# Side-chain replacements in a nanobody designed against immunity protein 30

Target, immunity protein 30 of a polymorphic toxin system from Micromonospora pisi (possibly a single domain): MVITSFRHIVTRVGEALEAQFPGVNYEEIEPDLRSLVAVVTGHPRHTADFEEEFISLLQSDNPGKTEILQYSMHLLRWPSVRAATENLLLVSDDPRAARTFERILEAFEPDWEDRDLFADFRS

Starting nanobody: QVQLVQSGGGLVQAGGSLRLSCAASVRDFSLTFFGWYRQAPGKQRELVADILPGGLTAYADSGKGRFTISRDNAKNTVYLQMNRLKPEDTAVYYCHAFDLLDEDDHAWGQGTQVTVSS

Folding the sequences together gives this model.
Amino acid sequence: MVITSFRHIVTRVGEALEAQFPGVNYEEIEPDLRSLVAVVTGHPRHTADFEEEFISLLQSDNPGKTEILQYSMHLLRWPSVRAATENLLLVSDDPRAARTFERILEAFEPDWEDRDLFADFRS
Amino acid sequence: QVQLVQSGGGLVQAGGSLRLSCAASVRDFSLTFFGWYRQAPGKQRELVADILPGGLTAYADSGKGRFTISRDNAKNTVYLQMNRLKPEDTAVYYCHAFDLLDEDDHAWGQGTQVTVSS
Repeated sequence: MVITSFRHIVTRVGEALEAQFPGVNYEEIEPDLRSLVAVVTGHPRHTADFEEEFISLLQSDNPGKTEILQYSMHLLRWPSVRAATENLLLVSDDPRAARTFERILEAFEPDWEDRDLFADFRS
Repeated sequence: QVQLVQSGGGLVQAGGSLRLSCAASVRDFSLTFFGWYRQAPGKQRELVADILPGGLTAYADSGKGRFTISRDNAKNTVYLQMNRLKPEDTAVYYCHAFDLLDEDDHAWGQGTQVTVSS
């Protein structure tokens, strides 16, 4: 049930961003990025399941994976997800995929290039 | 505990419009997922539209472009605006609610009949 809610939000964010391509309307998706993190933090007994879901998302073609992982990992800063992203970057032969992983890793730091695109993180 | 009270159905001519309402008595409206479903006689209940707590929506192909789901957090109410209605939209419409933080907390409204005459 809780994993279904997680996946539903992830899918809907991806669909919203696909419909907006090439731009991203952060105002449209950010309220449900908050909802996603609320699901995760509201179910700490399922942390391992959510770690698996975020790692699966890294390897997917979801159009929103960069934004979802940046937002979520800036707040959660989970070492498992960081390590998985670093490993994917290390073995990547595709420059576009590598750049995506780099952008996601940047969000683990207090300041990064895309931070001010998210209303919740603007100073 | 969770109660969903529907209103706004009825009989309408093809090409007309109706707005369905679903007043929700839930623990936390702001963390509640809502959907509208419909069931025609002899058919399975099907999703029409849903809306996430933050406002992202999705629509089934049958109503895309004609139907709009919305939510009003101040009134704890979810709406389905149905425009350019067709006889094939005739069904009982149900609202559905699911609390993102309570794994078993979900509910259905009582259903409201929508009949579209040709």

The site was largely helical, spanning parts of target Met1 to Ala16 and Glu28 to His43. The nanobody's CDR2 loop lay against target Ile9, Arg12, Val13, Glu28 and Asp32, with its Asp50 forming a salt bridge to Arg12. CDR1 reached target His8, and CDR3 reached Met1, Val39 and His43.

The structures and the effects of each sequence change were inferred by computational prediction, not measured. Numbering is sequential along each chain, rather than by an antibody scheme. Every replacement was made in the nanobody, starting from the best design so far, here called the working design.

## Round 1: Leu56 to Gln and Thr57 to Gln

In CDR2, Leu56 packed against target Arg12, Val13, Glu28 and Asp32, and its backbone hydrogen-bonded to Asp32. Thr57 only grazed Arg12. With both replaced, predicted affinity fell far below that of the working design. No reliable binding arrangement emerged. A polar amide may have suited Leu56's niche poorly, although either replacement could have been responsible.

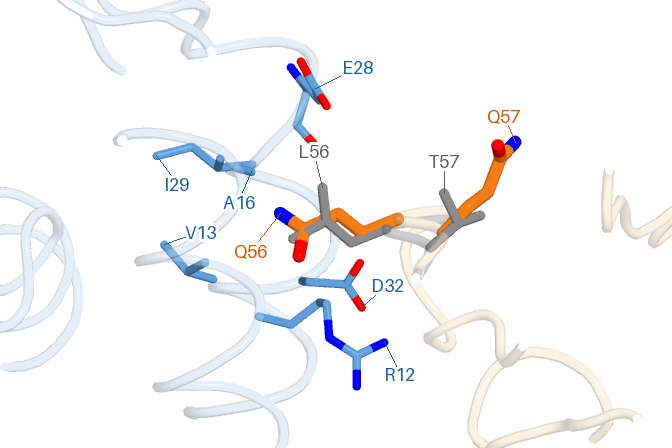
Leu56 to Gln and Thr57 to Gln, overlaid on the earlier pose near target Arg12, Val13 and Asp32, with old side chains gray, new ones orange and target residues blue. Here and below, any dashes link polar atoms that lie close in one sampled model; the text follows the consensus of the predictions, so the two can differ.

## Round 2: Gly54 to Asn and Leu101 to Gln

Gly54 of CDR2 made a backbone hydrogen bond to target Asp32, while Leu101 of CDR3 met target His43 through packing and a backbone hydrogen bond. Carrying both replacements, the nanobody was predicted to bind far worse. It docked differently, with Asn54 holding no stable contact and Gln101 just brushing target Ala38. Losing attachments in two loops probably explained the decline.

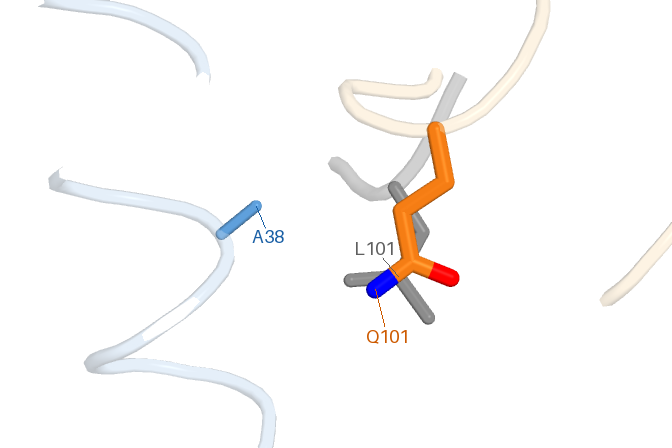
Leu101 to Gln near target Ala38, with the old nanobody overlaid on the new pose.

## Round 3: Phe33 to Ile and Pro53 to Val

Phe33 of CDR1 rested on target His8, and Pro53 of CDR2 lay at the edge of contact with target Asp32 and Ser35. For this variant, the modelled interface bound much more weakly. Ile33 scarcely reached His8, although Val53 packed on Ser35 and nanobody Phe98 and Leu100 gained packing on target Ser5 and Ile9, respectively. These gains may not have offset the loss of an aromatic face or of proline's rigidity.

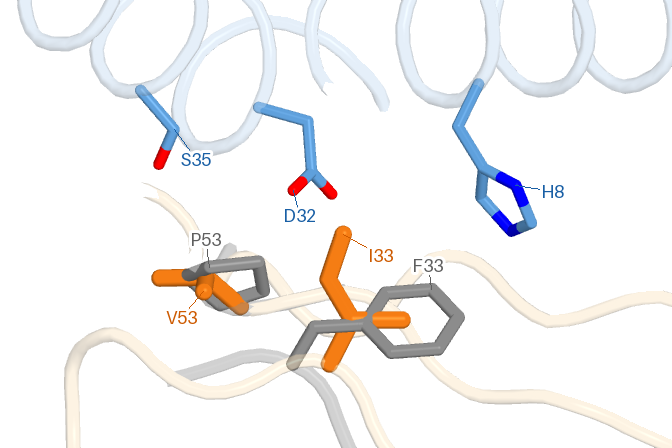
Phe33 to Ile and Pro53 to Val, with target His8, Asp32 and Ser35.

## Round 4: Leu56 to Ser and Glu103 to Thr

Leu56 sat between the target helices bearing Arg12 and Asp32, and Glu103 of CDR3 lay against target Met1. The paired change seemed to hurt predicted binding severely, and the complex could not be modelled with confidence. Serine would supply little of leucine's nonpolar surface, but the shortening at position 103 may also have contributed.

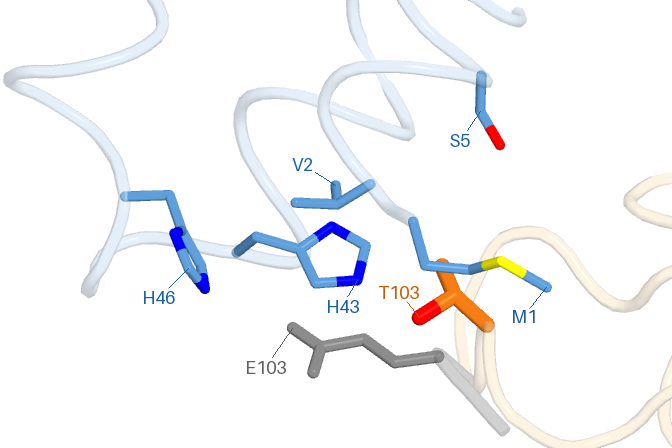
Glu103 to Thr, overlaid on the earlier pose near target Met1, Val2, Ser5 and His43.

## Round 5: Leu52 to Phe and Leu101 to Tyr

Leu52 of CDR2 packed against target Ile9, Arg12 and Asp32, and Leu101 against target His43. Together, the replacements were predicted to make the nanobody a far less potent binder. Its position on the target became uncertain. One or both of the rigid rings may have been too bulky for spaces that accommodated leucine.

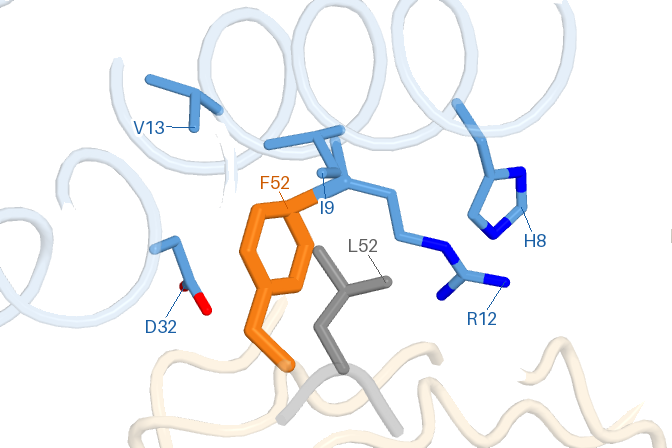
Leu52 to Phe, with target Ile9, Arg12 and Asp32.

## Round 6: Leu56 to Tyr

This round altered only Leu56, which contacted target Val13 and the side chains around it, Arg12, Glu28 and Asp32. Predicted association was strongly disfavored relative to the working design, and no dependable pose was found. Leu56 was thus sensitive in its own right. Together with the glutamine and serine variants, this suggested a niche suited to a medium-sized aliphatic side chain.

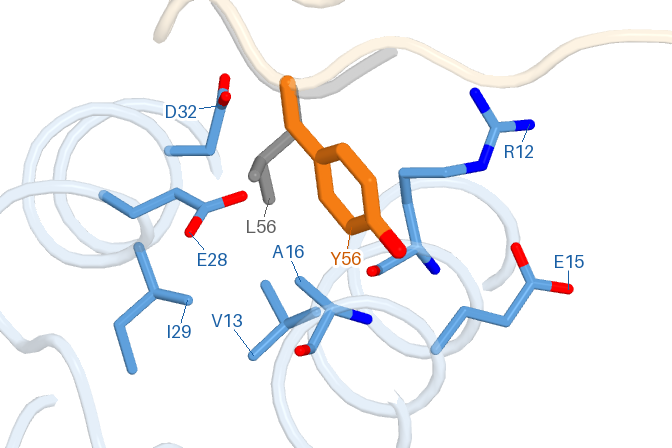
Leu56 to Tyr, overlaid on the earlier pose near target Arg12, Val13, Glu28 and Asp32.

## Round 7: Pro53 to Asn

Pro53 made only slight contact with target Asp32 and Ser35. With asparagine in its place, computed affinity was greatly lowered. Yet Asn53 hydrogen-bonded to Ser35, nanobody Phe33 gained packing on target Ile9, and the Leu100 backbone bonded to target Ser5. The contacts did not explain the decline. Proline, whose ring restricts the backbone, may have held CDR2 in shape.

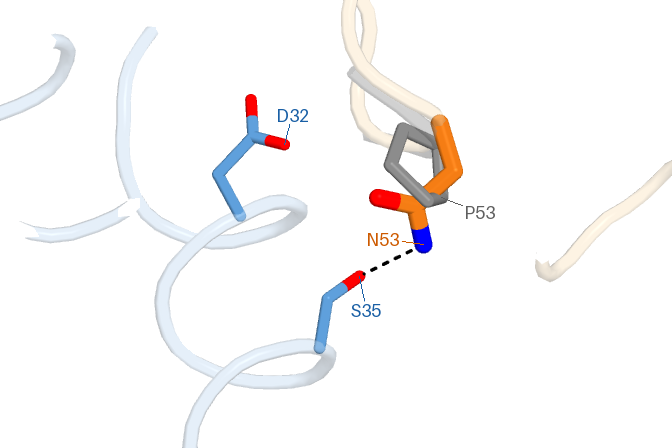
Pro53 to Asn, with target Asp32 and Ser35.

## Round 8: Gly54 to His and Leu100 to Ile

The Gly54 backbone bonded to target Asp32, and Leu100 of CDR3 leaned on target Val39. Carrying this pair, the nanobody was expected to bind much worse than the working design. The prediction settled on no trustworthy arrangement. Histidine may have crowded the CDR2 turn, or isoleucine's branch near the backbone may have disturbed CDR3.

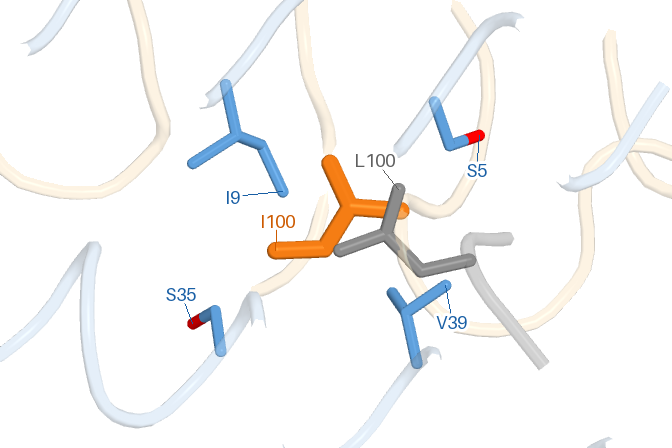
Leu100 to Ile, with target Ser5, Ile9, Ser35 and Val39.

## Round 9: His106 to Glu

His106 of CDR3 had no lasting contact with the target. For the glutamate variant, the modelled interface bound about as well as before. Glu106 likewise stayed clear, so the added negative charge presumably had little to act on. The replacement was not carried forward.

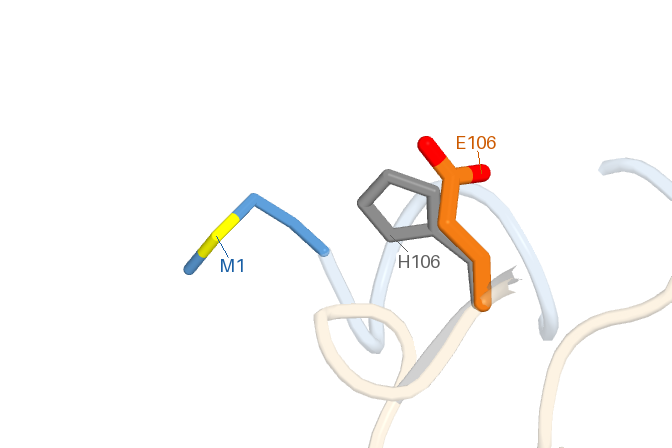
His106 to Glu, with target Met1.

## Round 10: Gly54 to Ser and Leu100 to Phe

Gly54 engaged target Asp32 through its backbone, and Leu100 packed on target Val39. This change seemed to do great harm to predicted binding. Ser54 kept the backbone bond and added another hydrogen bond to Asp32, while Phe100 spread over target Ser5, Ile9 and Val39.

However, the pose shifted. Despite further gains at nanobody Leu31, Phe33 and Asp50, Leu52 left target Ile9, Gly55 lost its backbone bond to Asp32, and Leu56 parted from Arg12. The new contacts apparently came at the expense of the CDR2 fit.

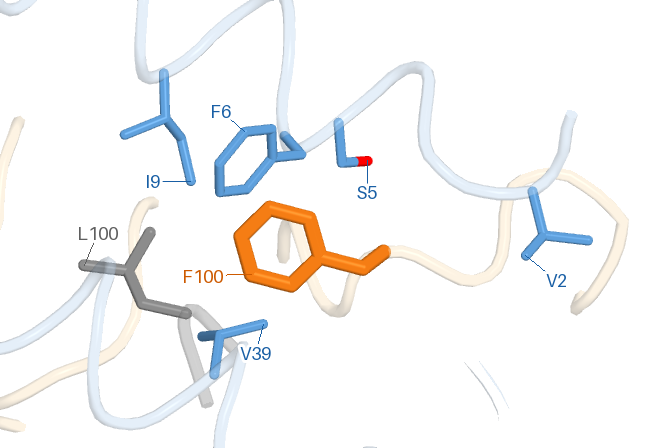
Leu100 to Phe near target Ser5, Ile9 and Val39, with the old nanobody overlaid on the new pose.

## Round 11: Phe98 to Val and Asp105 to Asn

In CDR3, Phe98 only skimmed target Ser5, and Asp105 had no stable contact. The two replacements were predicted to render the nanobody a more potent binder, and the variant became the working design. Neither new residue held a contact, but Leu31 of CDR1 now packed on target Ser35. Removing bulk or negative charge may have let the loops settle, though the two effects were not separated.

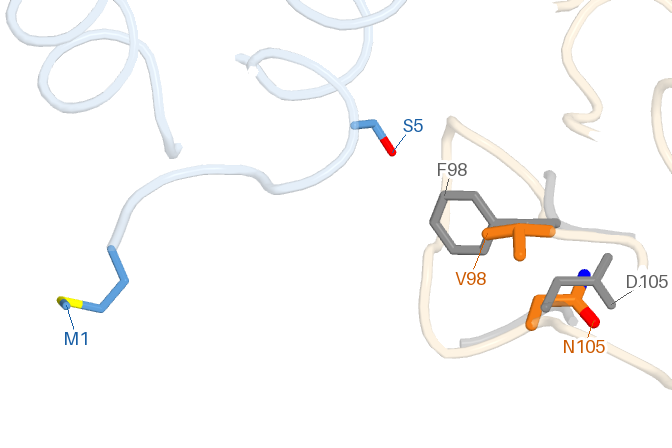
Phe98 to Val and Asp105 to Asn, with target Met1 and Ser5.

## Round 12: Pro53 to Arg and Gly54 to Val

Pro53 by now packed on target Ser35, and Gly54 retained its backbone bond to target Asp32. For the nanobody carrying both replacements, computed association was heavily disfavored, with no convincing docked structure. As in the other variants at these positions, the turn may have needed proline's constraint, glycine's compactness and backbone freedom, or both.

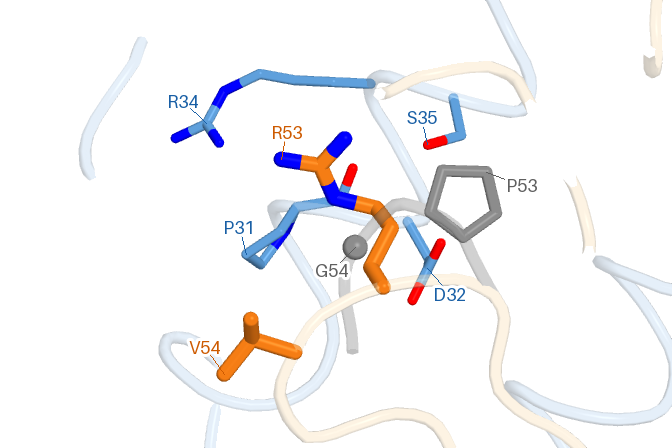
Pro53 to Arg and Gly54 to Val, overlaid on the earlier pose near target Asp32 and Ser35.

## Round 13: Thr57 to Ser

Thr57 lay at the margin of target Arg12. Removing its methyl group raised predicted affinity, and serine was kept in the working design. Ser57 touched Arg12 just as lightly, and nanobody Glu103 lost packing against target Ser5, so the contacts offered no explanation. A smaller residue beside Leu56 may have eased the loop's fit.

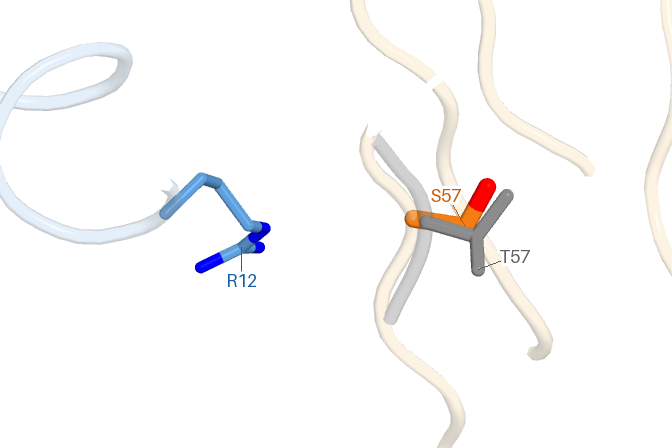
Thr57 to Ser, with target Arg12.

## Round 14: Ala58 to Gly and Asp104 to Glu

Ala58 of CDR2 packed on target Arg12, whereas Asp104 of CDR3 made no persistent contact. Carrying both replacements, the nanobody was predicted to bind better, and both entered the working design. Gly58 now only grazed Arg12, and the longer Glu104 just reached target Met1. Extra room for Arg12 or extra reach in CDR3 could have helped, but neither was tested alone.

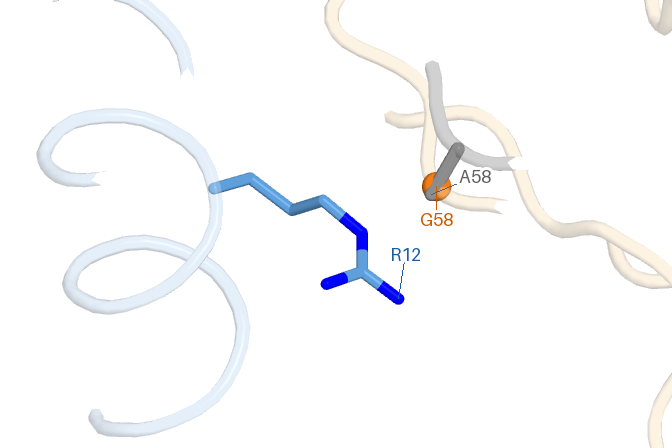
Ala58 to Gly, with target Arg12.

## Round 15: Leu56 to His and Leu101 to Asp

Leu56 now packed on target Ile29 as well as Arg12, Val13, Glu28 and Asp32, while the Leu101 backbone bonded to target His43. For this variant, the modelled interface bound far worse, and the pose was unreliable. A polar ring at position 56 probably fitted as poorly as the earlier substitutes, although the new charge at 101 may have shared responsibility.

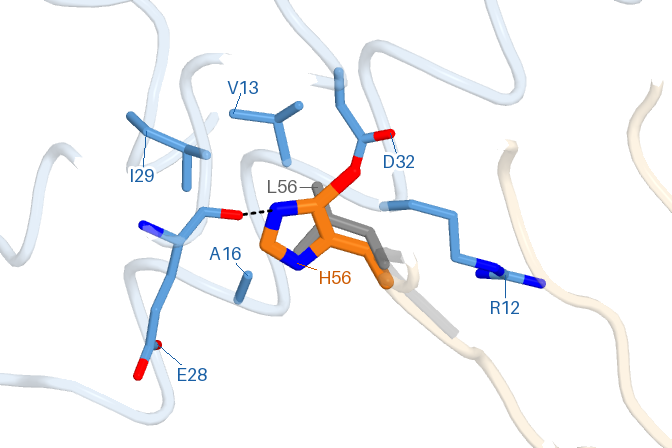
Leu56 to His, overlaid on the earlier pose near target Arg12, Val13, Ile29 and Asp32.

## The final design and what the predictions favored

The best design came from round 14 and carried Thr57 to Ser, Ala58 to Gly, Phe98 to Val, Asp104 to Glu and Asp105 to Asn. Its interface was modelled with confidence, and it was predicted to bind far better than the starting nanobody.

Final nanobody: QVQLVQSGGGLVQAGGSLRLSCAASVRDFSLTFFGWYRQAPGKQRELVADILPGGLSGYADSGKGRFTISRDNAKNTVYLQMNRLKPEDTAVYYCHAVDLLDEENHAWGQGTQVTVSS

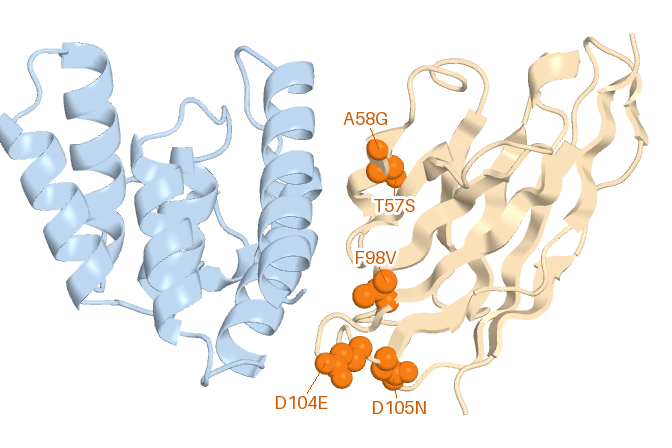
The final complex, with the target pale blue, the nanobody pale orange and side chains that differ from the start as orange spheres.

The predictions favored a closely fitted CDR2. Aliphatic Leu52 covered target Ile9, Leu56 covered Val13 and Ile29, and both packed on Arg12 and Asp32. Acidic Asp50 paired with target Arg12 and hydrogen-bonded to His8. The compact Pro53, Gly54 and Gly55 turn rested by target Ser35, and the backbones of residues 54 to 56 bonded to Asp32.

Around this core, aromatic Phe33 met target His8, Leu100 met Val39 and the Leu101 backbone met His43. The long, polar Glu103 packed on target Met1 and Val2 and hydrogen-bonded to Ser5.

Predicted gains came at the margins, with smaller residues at 57, 58 and 98 and conservative changes at 104 and 105, although only Ser57 was tested alone. The predictions argued against polar or aromatic residues at 56, against replacing Pro53 and, less directly, against any side chain at 54 or changes to the other contacting leucines. Above all, they disfavored adding contacts at the cost of the CDR2 fit around target Arg12 and Asp32.